Mutations in a minibinder against a Bernardetia cyclic nucleotide-binding domain-containing protein

The starting design was a helical minibinder of 66 residues, directed at a cyclic nucleotide-binding domain-containing protein from an unclassified Bernardetia. All structures and binding outcomes described here were computed, and none was measured experimentally.

Target sequence, possibly a single domain: MWNPFARKYSSQDKKLMDFLRKMLIFSCLTDEELMVFLPNLYLRNYSKDEIVFFRNDPSQALYMVKSGQIRLDLDVGERFEELGKVTKGEFFGENCLVQGTHRLYNAICCDAVTELYILPLANILEIFEEYPRIKSKIYEMMSQNQQEYIQNIFNAYRDSFGIFELSHSYFKGENKNNHIIE

Starting binder: MEELDKLIKTDRSKKFYRSIDYLARRNKDASKEEKREIFSSQKKVWDDIPEEEAEALIDYVLEEFS

Structure prediction before any mutation:
């Protein structure tokens, strides 16, 4: 039985839409726009040490953590550098939205069980083709997300190498053959 | 002709190999016995791979990192 005055959403649908809306890339979508994504979410459990994807794999899905945590790391020679952990209510793998990209890092399950919602890229692209306004909103939010990452990288580089080294890294010289600082 | 290529029969087996190779590199300092336990724990995730094939790949990776 439907109720036209209740906005037509089940309590389960509303809960899932609220989960999605807390993530930056979905934060500007209306209820109707979020509903378009719900049938395209797959839920999968991961066990400890199970790999979600490897660095350099084709980027083919967006992931959102329902419970547990995912370790992101990068192999540097013979060791791994942890880039961070992704926990409940956060997302990763959004570089799939830039077509033709490959994974920038490894993603691995840390906990005994981690639950991920999976949103395949093929489904996202079908949504974007049908709903150009959703595409516009998501890419705008993705641009903000990427700007924040770039700022964090610059801050980390500056803290590691100092302000002088950061200036050299951007190649400020008026003549490449004769790079002059000051 | 290459030993690893003969051991990998399917795309699923290739992904299993990549998984245990990654775990070997992440646990470089673990003993051979500790590594085997870690790799064997993954067989329940990869239950669609024949047992003998999974064990051959585990043995191969253990020899490479021993």
């Amino acid at each position: 039985m439907w109720n036209p005055f209740a906005r037509k959403y089940s309590s389960q649908d509303k809960k899932l839409m609220d989960f999605l809306r807390k993530m930056l890339i979905f934060s500007c979508l209306t209820d109707e726009e979020l509903m378009v994504f719900l049938p395209n979410l797959y839920l999968r459990n991961y066990s400890k040490d199970e790999i979600v994807f490897f660095r350099n794999d084709p980027s083919q899905a967006l992931y959102m953590v329902k419970s547990g945590q995912i370790r992101l790391d990068l192999d540097v020679g013979e060791r791994f550098e942890e880039l961070g952990k992704v926990t409940k209510g956060e997302f990763f793998g959004e570089n799939c939205l830039v077509q033709g990209t490959h994974r920038l890092y490894n993603a691995i399950c840390c906990d005994a069980v981690t639950e991920l919602y999976i949103l395949p890229l093929a489904n996202i692209l079908e949504i974007f083709e049908e709903y150009p306004r959703i595409k516009s909103k998501i890419y705008e939010m993705m641009s903000q997300n990427q700007q924040e990452y770039i700022q964090n990288i610059f801050n980390a580089y500056r803290d590691s190498f100092g302000i002088f080294e950061l200036s050299h890294s951007y190649f400020k010289g008026e003549n490449k053959n004769n790079h002059i600082i000051e | 002709m290459e030993e690893l290529d003969k051991l990998i029969k399917t795309d699923r087996s290739k992904k299993f190999y990549r998984s245990i190779d990654y775990l070997a590199r992440r646990n470089k300092d673990a003993s051979k016995e500790e590594k085997r336990e870690i790799f064997s724990s993954q067989k329940k995730v990869w239950d669609d791979i024949p047992e003998e094939e999974a064990e051959a790949l585990i043995d191969y990776v253990l020899e490479e990192f021993s």

The binder's first helix lay across strands and loops of the target. Its Tyr22 packed against target Ile51, Phe54, Phe80, Asn106 and Ile108 and hydrogen-bonded to Asp73. Binder Arg18, Arg25, Arg26 and Lys28 formed salt bridges with target Asp57, Asp75, Asp49 and Glu78, respectively, while Leu23 rested on Asp49. From the second helix, Gln42 and Val45 met the target loop spanning Lys48 to Glu50. Each round mutated the working design, meaning the best so far, and was compared with it.

1. When S19G+R26M+V45L was applied to the binder, predicted binding went down. Binder Ser19 had grazed target Ile51 and Phe54, Arg26 had bridged to Asp49 and leaned on Phe80, and Val45 had rested on Glu50. The variant could not be placed reliably, so the lost charge and glycine's tendency to loosen a helix remained only possible causes.

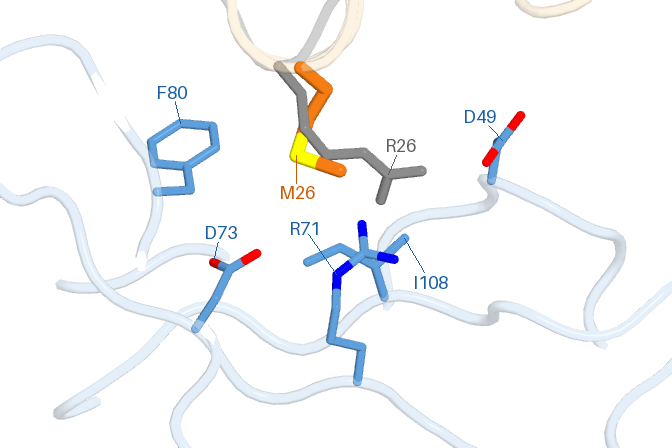
R26M near target Asp49, Arg71 and Phe80, with the old side chain gray, the new one orange and target residues blue. Dashes in these pictures mark polar contacts in a single prediction; the text counts only contacts that most of the models share.

2. After L23S+R25L, the complex was predicted to form far less readily. Again no dependable pose emerged. Serine offered little of the surface that binder Leu23 had laid against target Asp49, and leucine could not reproduce the salt bridge from Arg25 to target Asp75.

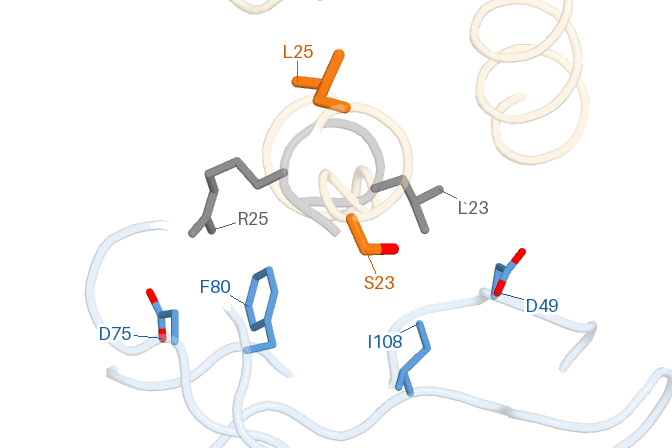
R25L and L23S overlaid on the earlier pose, near target Asp49, Asp75 and Phe80.

3. By prediction, K15F+A54L was a gain for binding. In the first helix, Lys15 had made no stable contact, whereas Phe15 packed on target Ile51 and Phe54, plausibly covering more of this hydrophobic patch. Binder position 54, in the third helix, stayed off the interface. The pose also shifted, bringing binder Met1 and Leu4 onto target Arg44, and Leu4 onto Tyr42. Both mutations entered the working design.

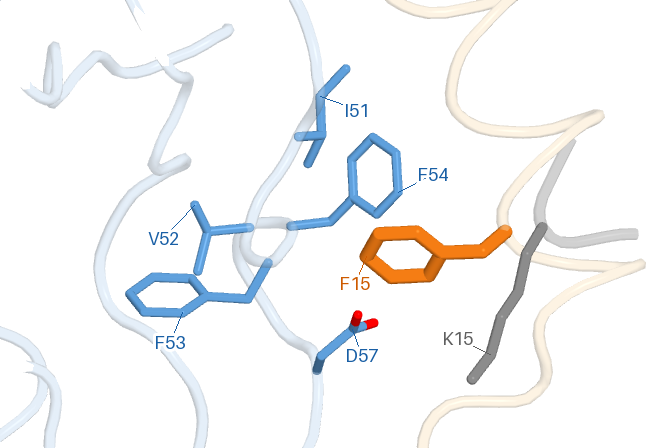
K15F beside target Ile51, Phe53 and Phe54.

4. Introduced into the binder, S13G+R26Y+E53D improved the modelled affinity. In the shifted pose, binder Arg26 had paired with target Asp73 but lay near the like charge of Arg71. Tyr26 packed on both Arg71 and Phe80, suggesting that a neutral ring relieved repulsion while adding contact. The other two positions did not engage the target. Binder Gln42 regained its packing on target Asp49, and the Met1 and Leu4 contacts disappeared. All three mutations were retained.

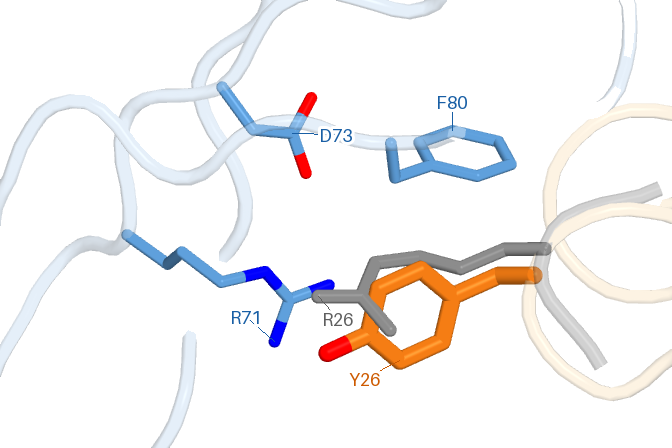
R26Y beside target Arg71, Asp73 and Phe80.

5. With Y26H+K28M applied, computed binding fell. The smaller ring of binder His26 kept target Phe80 but no longer packed on Arg71. In the following loop, Met28 lost the faint contact Lys28 had made with target Glu78. The Arg71 packing seemed the greater loss, and the working design stood.

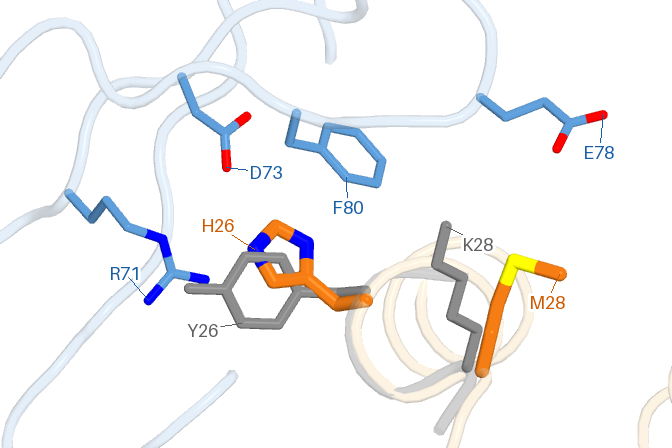
Y26H and K28M near target Arg71, Glu78 and Phe80.

6. Once the binder underwent R25H+K28H+Q42H, the complex was expected to form much less readily. Binder His25 stayed on target Phe80 without bridging to Asp75, and His28 left Glu78. His42 preserved both of glutamine's contacts, the hydrogen bond to the target Lys48 backbone and the packing on Asp49. Binder Arg12 also approached the like-charged target Arg44. The broken salt bridge was a likely contributor.

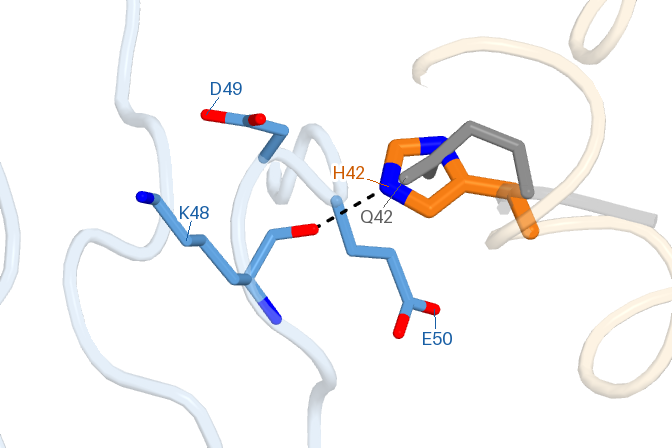
Q42H against target Lys48, Asp49 and Glu50.

7. In the calculations, R18M+K28E was a loss for binding. Binder Met18 packed on target Phe54 as arginine had, but could not pair with Asp57, suggesting that the charged tip mattered as well as the aliphatic stem. Glu28 made no lasting contact and may have been repelled by target Glu78.

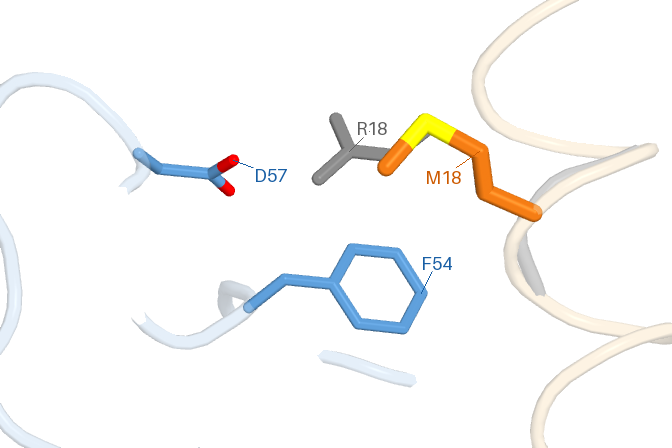
R18M beside target Phe54 and Asp57.

8. R25Y+V45R compromised the predicted affinity. Binder Tyr25 gave up the bridge to target Asp75, kept Phe80, and packed on Glu78 while hydrogen-bonding to its backbone. Arg45 added a salt bridge to target Glu50 and a hydrogen bond to Ser47. These gains apparently failed to offset the lost bridge and the departure of binder Tyr22 from target Asn106.

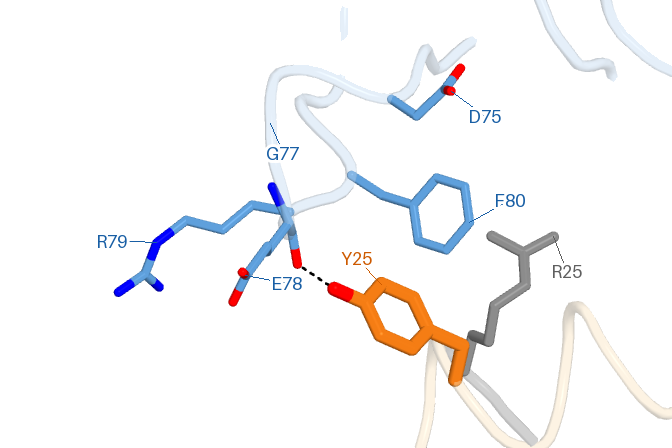
R25Y near target Asp75, Glu78 and Phe80.

9. When F15I+Y26M was applied, modelled binding dropped sharply. Binder Ile15 lost the packing on target Ile51 and Phe54, and Met26 held Phe80 but not Arg71. Both replacements were hydrophobic, so the shape and reach of the rings probably counted. A salt bridge gained between binder Lys28 and target Glu78 did not rescue the variant.

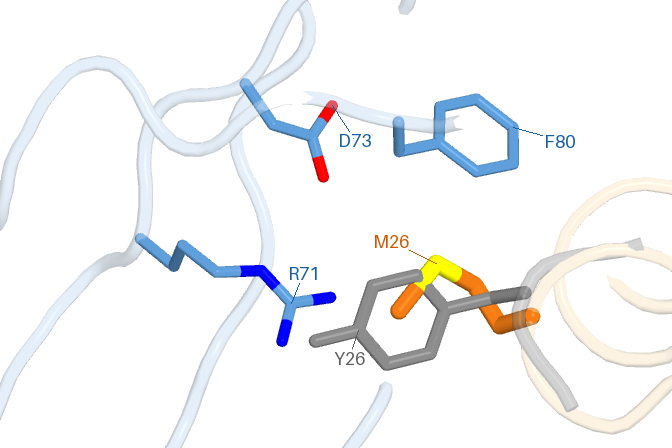
Y26M near target Arg71, Asp73 and Phe80.

10. Following L23S+Y26F+K28R, the complex was predicted to form less readily. Binder Phe26 packed on target Arg71 and Phe80 as tyrosine had, and Arg28, like lysine, only brushed Glu78. Ser23, however, lost target Asp49, as did binder Gln42, while Tyr22 slipped from Asn106. This pointed towards Leu23 as a support for the interface, without excluding a role for the Tyr26 hydroxyl.

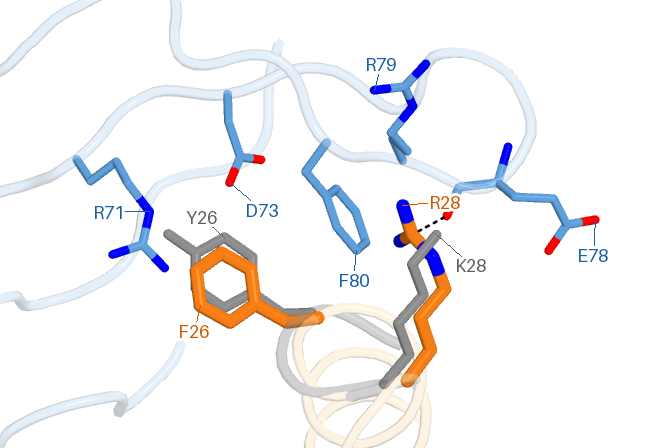
Y26F and K28R near target Arg71, Glu78 and Phe80.

11. As modelled, R25H+Y26D was a heavy loss for binding. Binder His25 lacked the bridge to target Asp75 and merely skimmed Glu78 and Phe80. Asp26 formed a salt bridge with target Arg71 and still touched Phe80, but this apparently could not replace an aromatic ring and an arginine, perhaps partly because target Asp73 lay nearby.

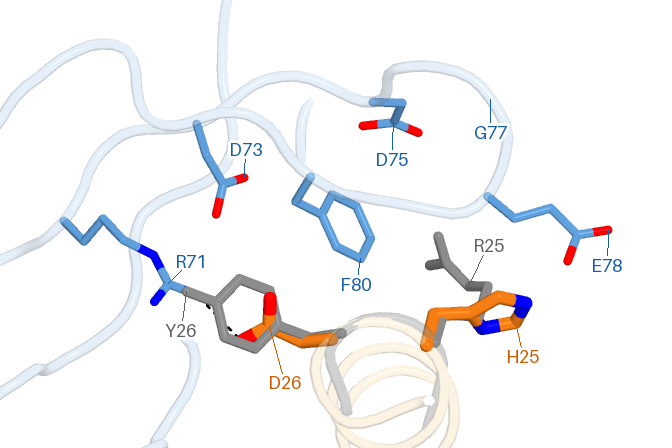
Y26D and R25H near target Arg71, Asp73, Asp75 and Phe80.

12. Introducing L23I+V45Y severely compromised the computed affinity. Binder Ile23, branched closer to the backbone than leucine, retained only marginal contact with target Asp49. Tyr45 exchanged valine's packing on target Glu50 for packing and a hydrogen bond with Ser47. Poorer fit at either site was plausible, although these modest changes did not fully explain the size of the drop.

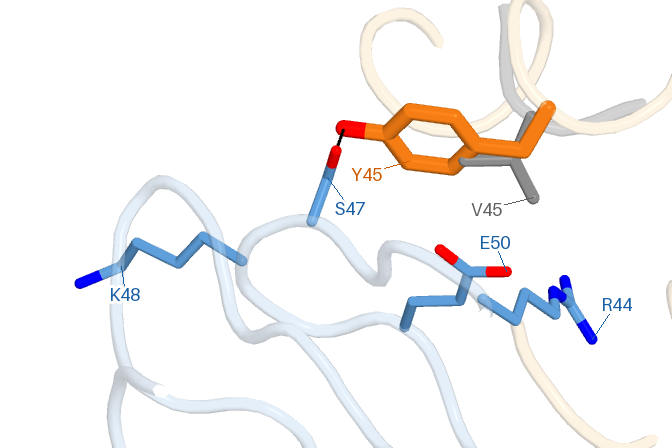
V45Y near target Ser47 and Glu50.

13. With E3D+I38L+V45A applied, predicted binding went up. In the second helix, Leu38 packed on target Asp49, which isoleucine had scarcely reached. Ala45 only grazed target Arg44 and Glu50, and position 3 stayed clear of the target. Closer packing, or the greater helix propensity of leucine and alanine, may have helped. All three were carried forward.

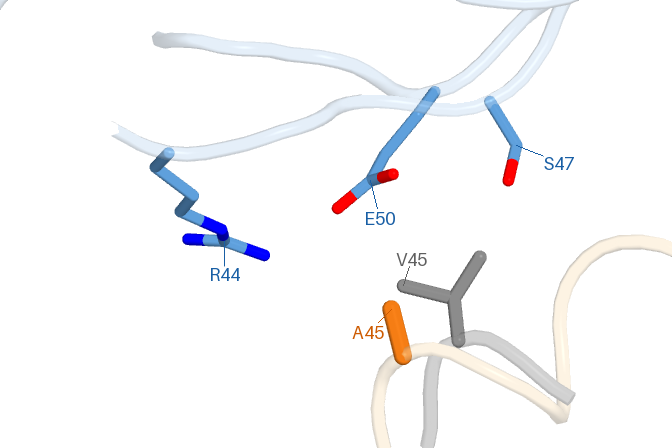
V45A near target Arg44, Ser47 and Glu50.

14. After F15I+R25I, the complex was expected to form far less readily. Binder Ile15 lost target Ile51 and kept only a trace of contact with Phe54. Ile25 packed on target Phe80 but offered Asp75 no charge, and binder Tyr22 lost Asn106. As in rounds 9 and 11, the first helix appeared to suffer when two anchors were weakened together.

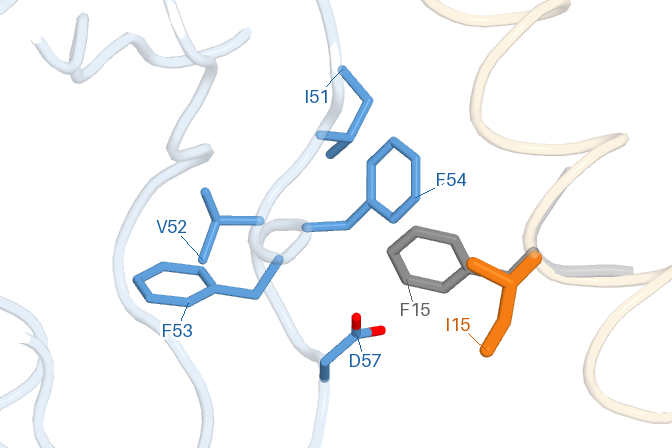
F15I beside target Ile51, Phe53 and Phe54.

15. By prediction, K14N+D21H+D47S made essentially no difference to binding. None of these binder positions held a stable target contact before or after, which fitted the outcome, although binder Phe15 additionally packed on target Phe53. The mutations were not adopted.

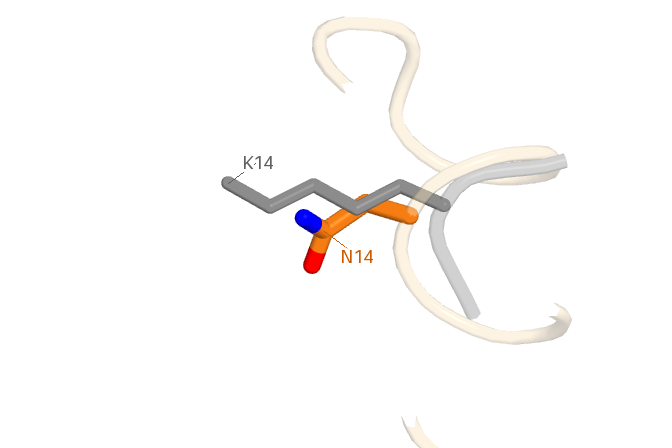
K14N, with no target residue close enough to be drawn.

16. R25Y+K28Y+A45D greatly reduced the modelled affinity. No trustworthy pose was obtained, so new contacts could not be assessed. The binder had lost the arginine that paired with target Asp75 and the lysine near Glu78, and Asp45 might have placed a negative charge beside target Glu50.

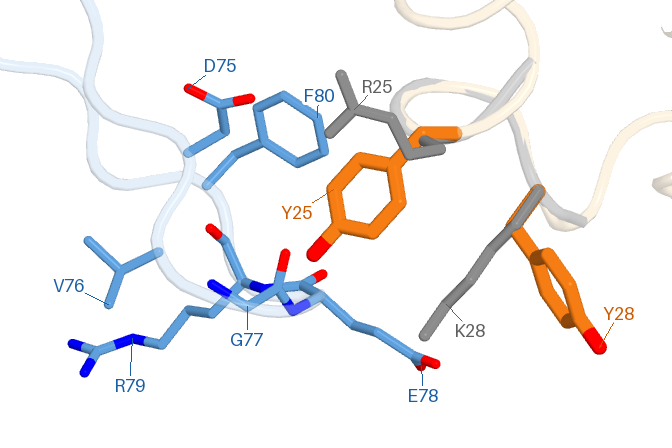
R25Y and K28Y overlaid on the earlier pose, near target Asp75, Glu78 and Phe80.

17. When W46Y+D47S was applied, computed binding rose. Both positions lay in a binder loop and neither engaged the target before or after, so the contacts did not explain the gain. D47S had been part of the neutral round 15, hinting at W46Y without isolating it. Both were kept.

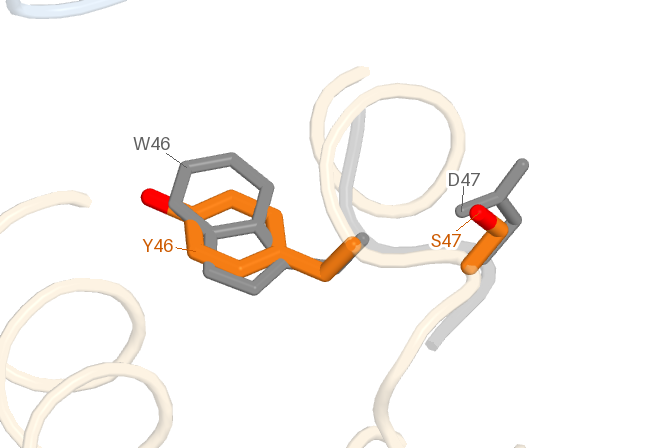
W46Y and D47S, with no target residue close enough to be drawn.

The design from round 17 was the best overall, with a confidently modelled interface and far better predicted binding than the start. It carried E3D+S13G+K15F+R26Y+I38L+V45A+W46Y+D47S+E53D+A54L.

Final binder: MEDLDKLIKTDRGKFFYRSIDYLARYNKDASKEEKRELFSSQKKAYSDIPEEDLEALIDYVLEEFS

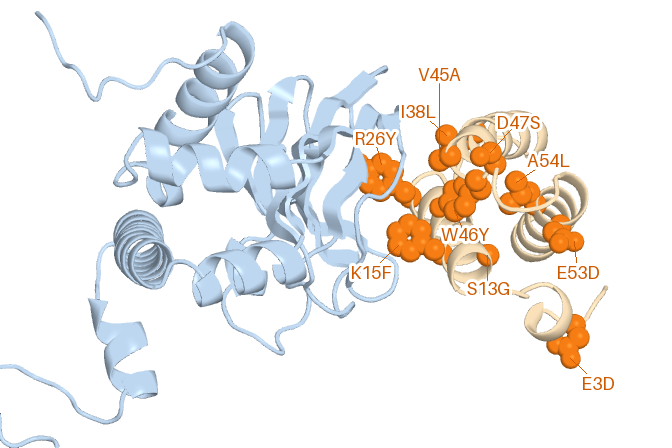
The final complex, with the target pale blue, the binder pale orange and side chains that differ from the start as orange spheres.

Because mutations always came in groups, preferences at single positions remained inferences. The predictions favored three aromatic residues along the binder's first helix: Phe15 on target Ile51 and Phe54, Tyr26 on Arg71 and Phe80, and between them the never-mutated Tyr22, which spanned both patches and finally hydrogen-bonded to Arg71 and Asp73. They also favored arginines at binder positions 18 and 25, each pairing with a target aspartate (Asp57, Asp75) while packing on a phenylalanine (Phe54, Phe80). Around target Asp49, leucines at binder positions 23 and 38 were preferred, with Gln42 bonding to the Lys48 backbone and a small residue at 45. The predictions argued against removing either arginine, replacing the rings at 15 and 26 with aliphatic or smaller side chains, putting serine or isoleucine at 23, or adding bulk or charge at 45, even where new polar contacts formed.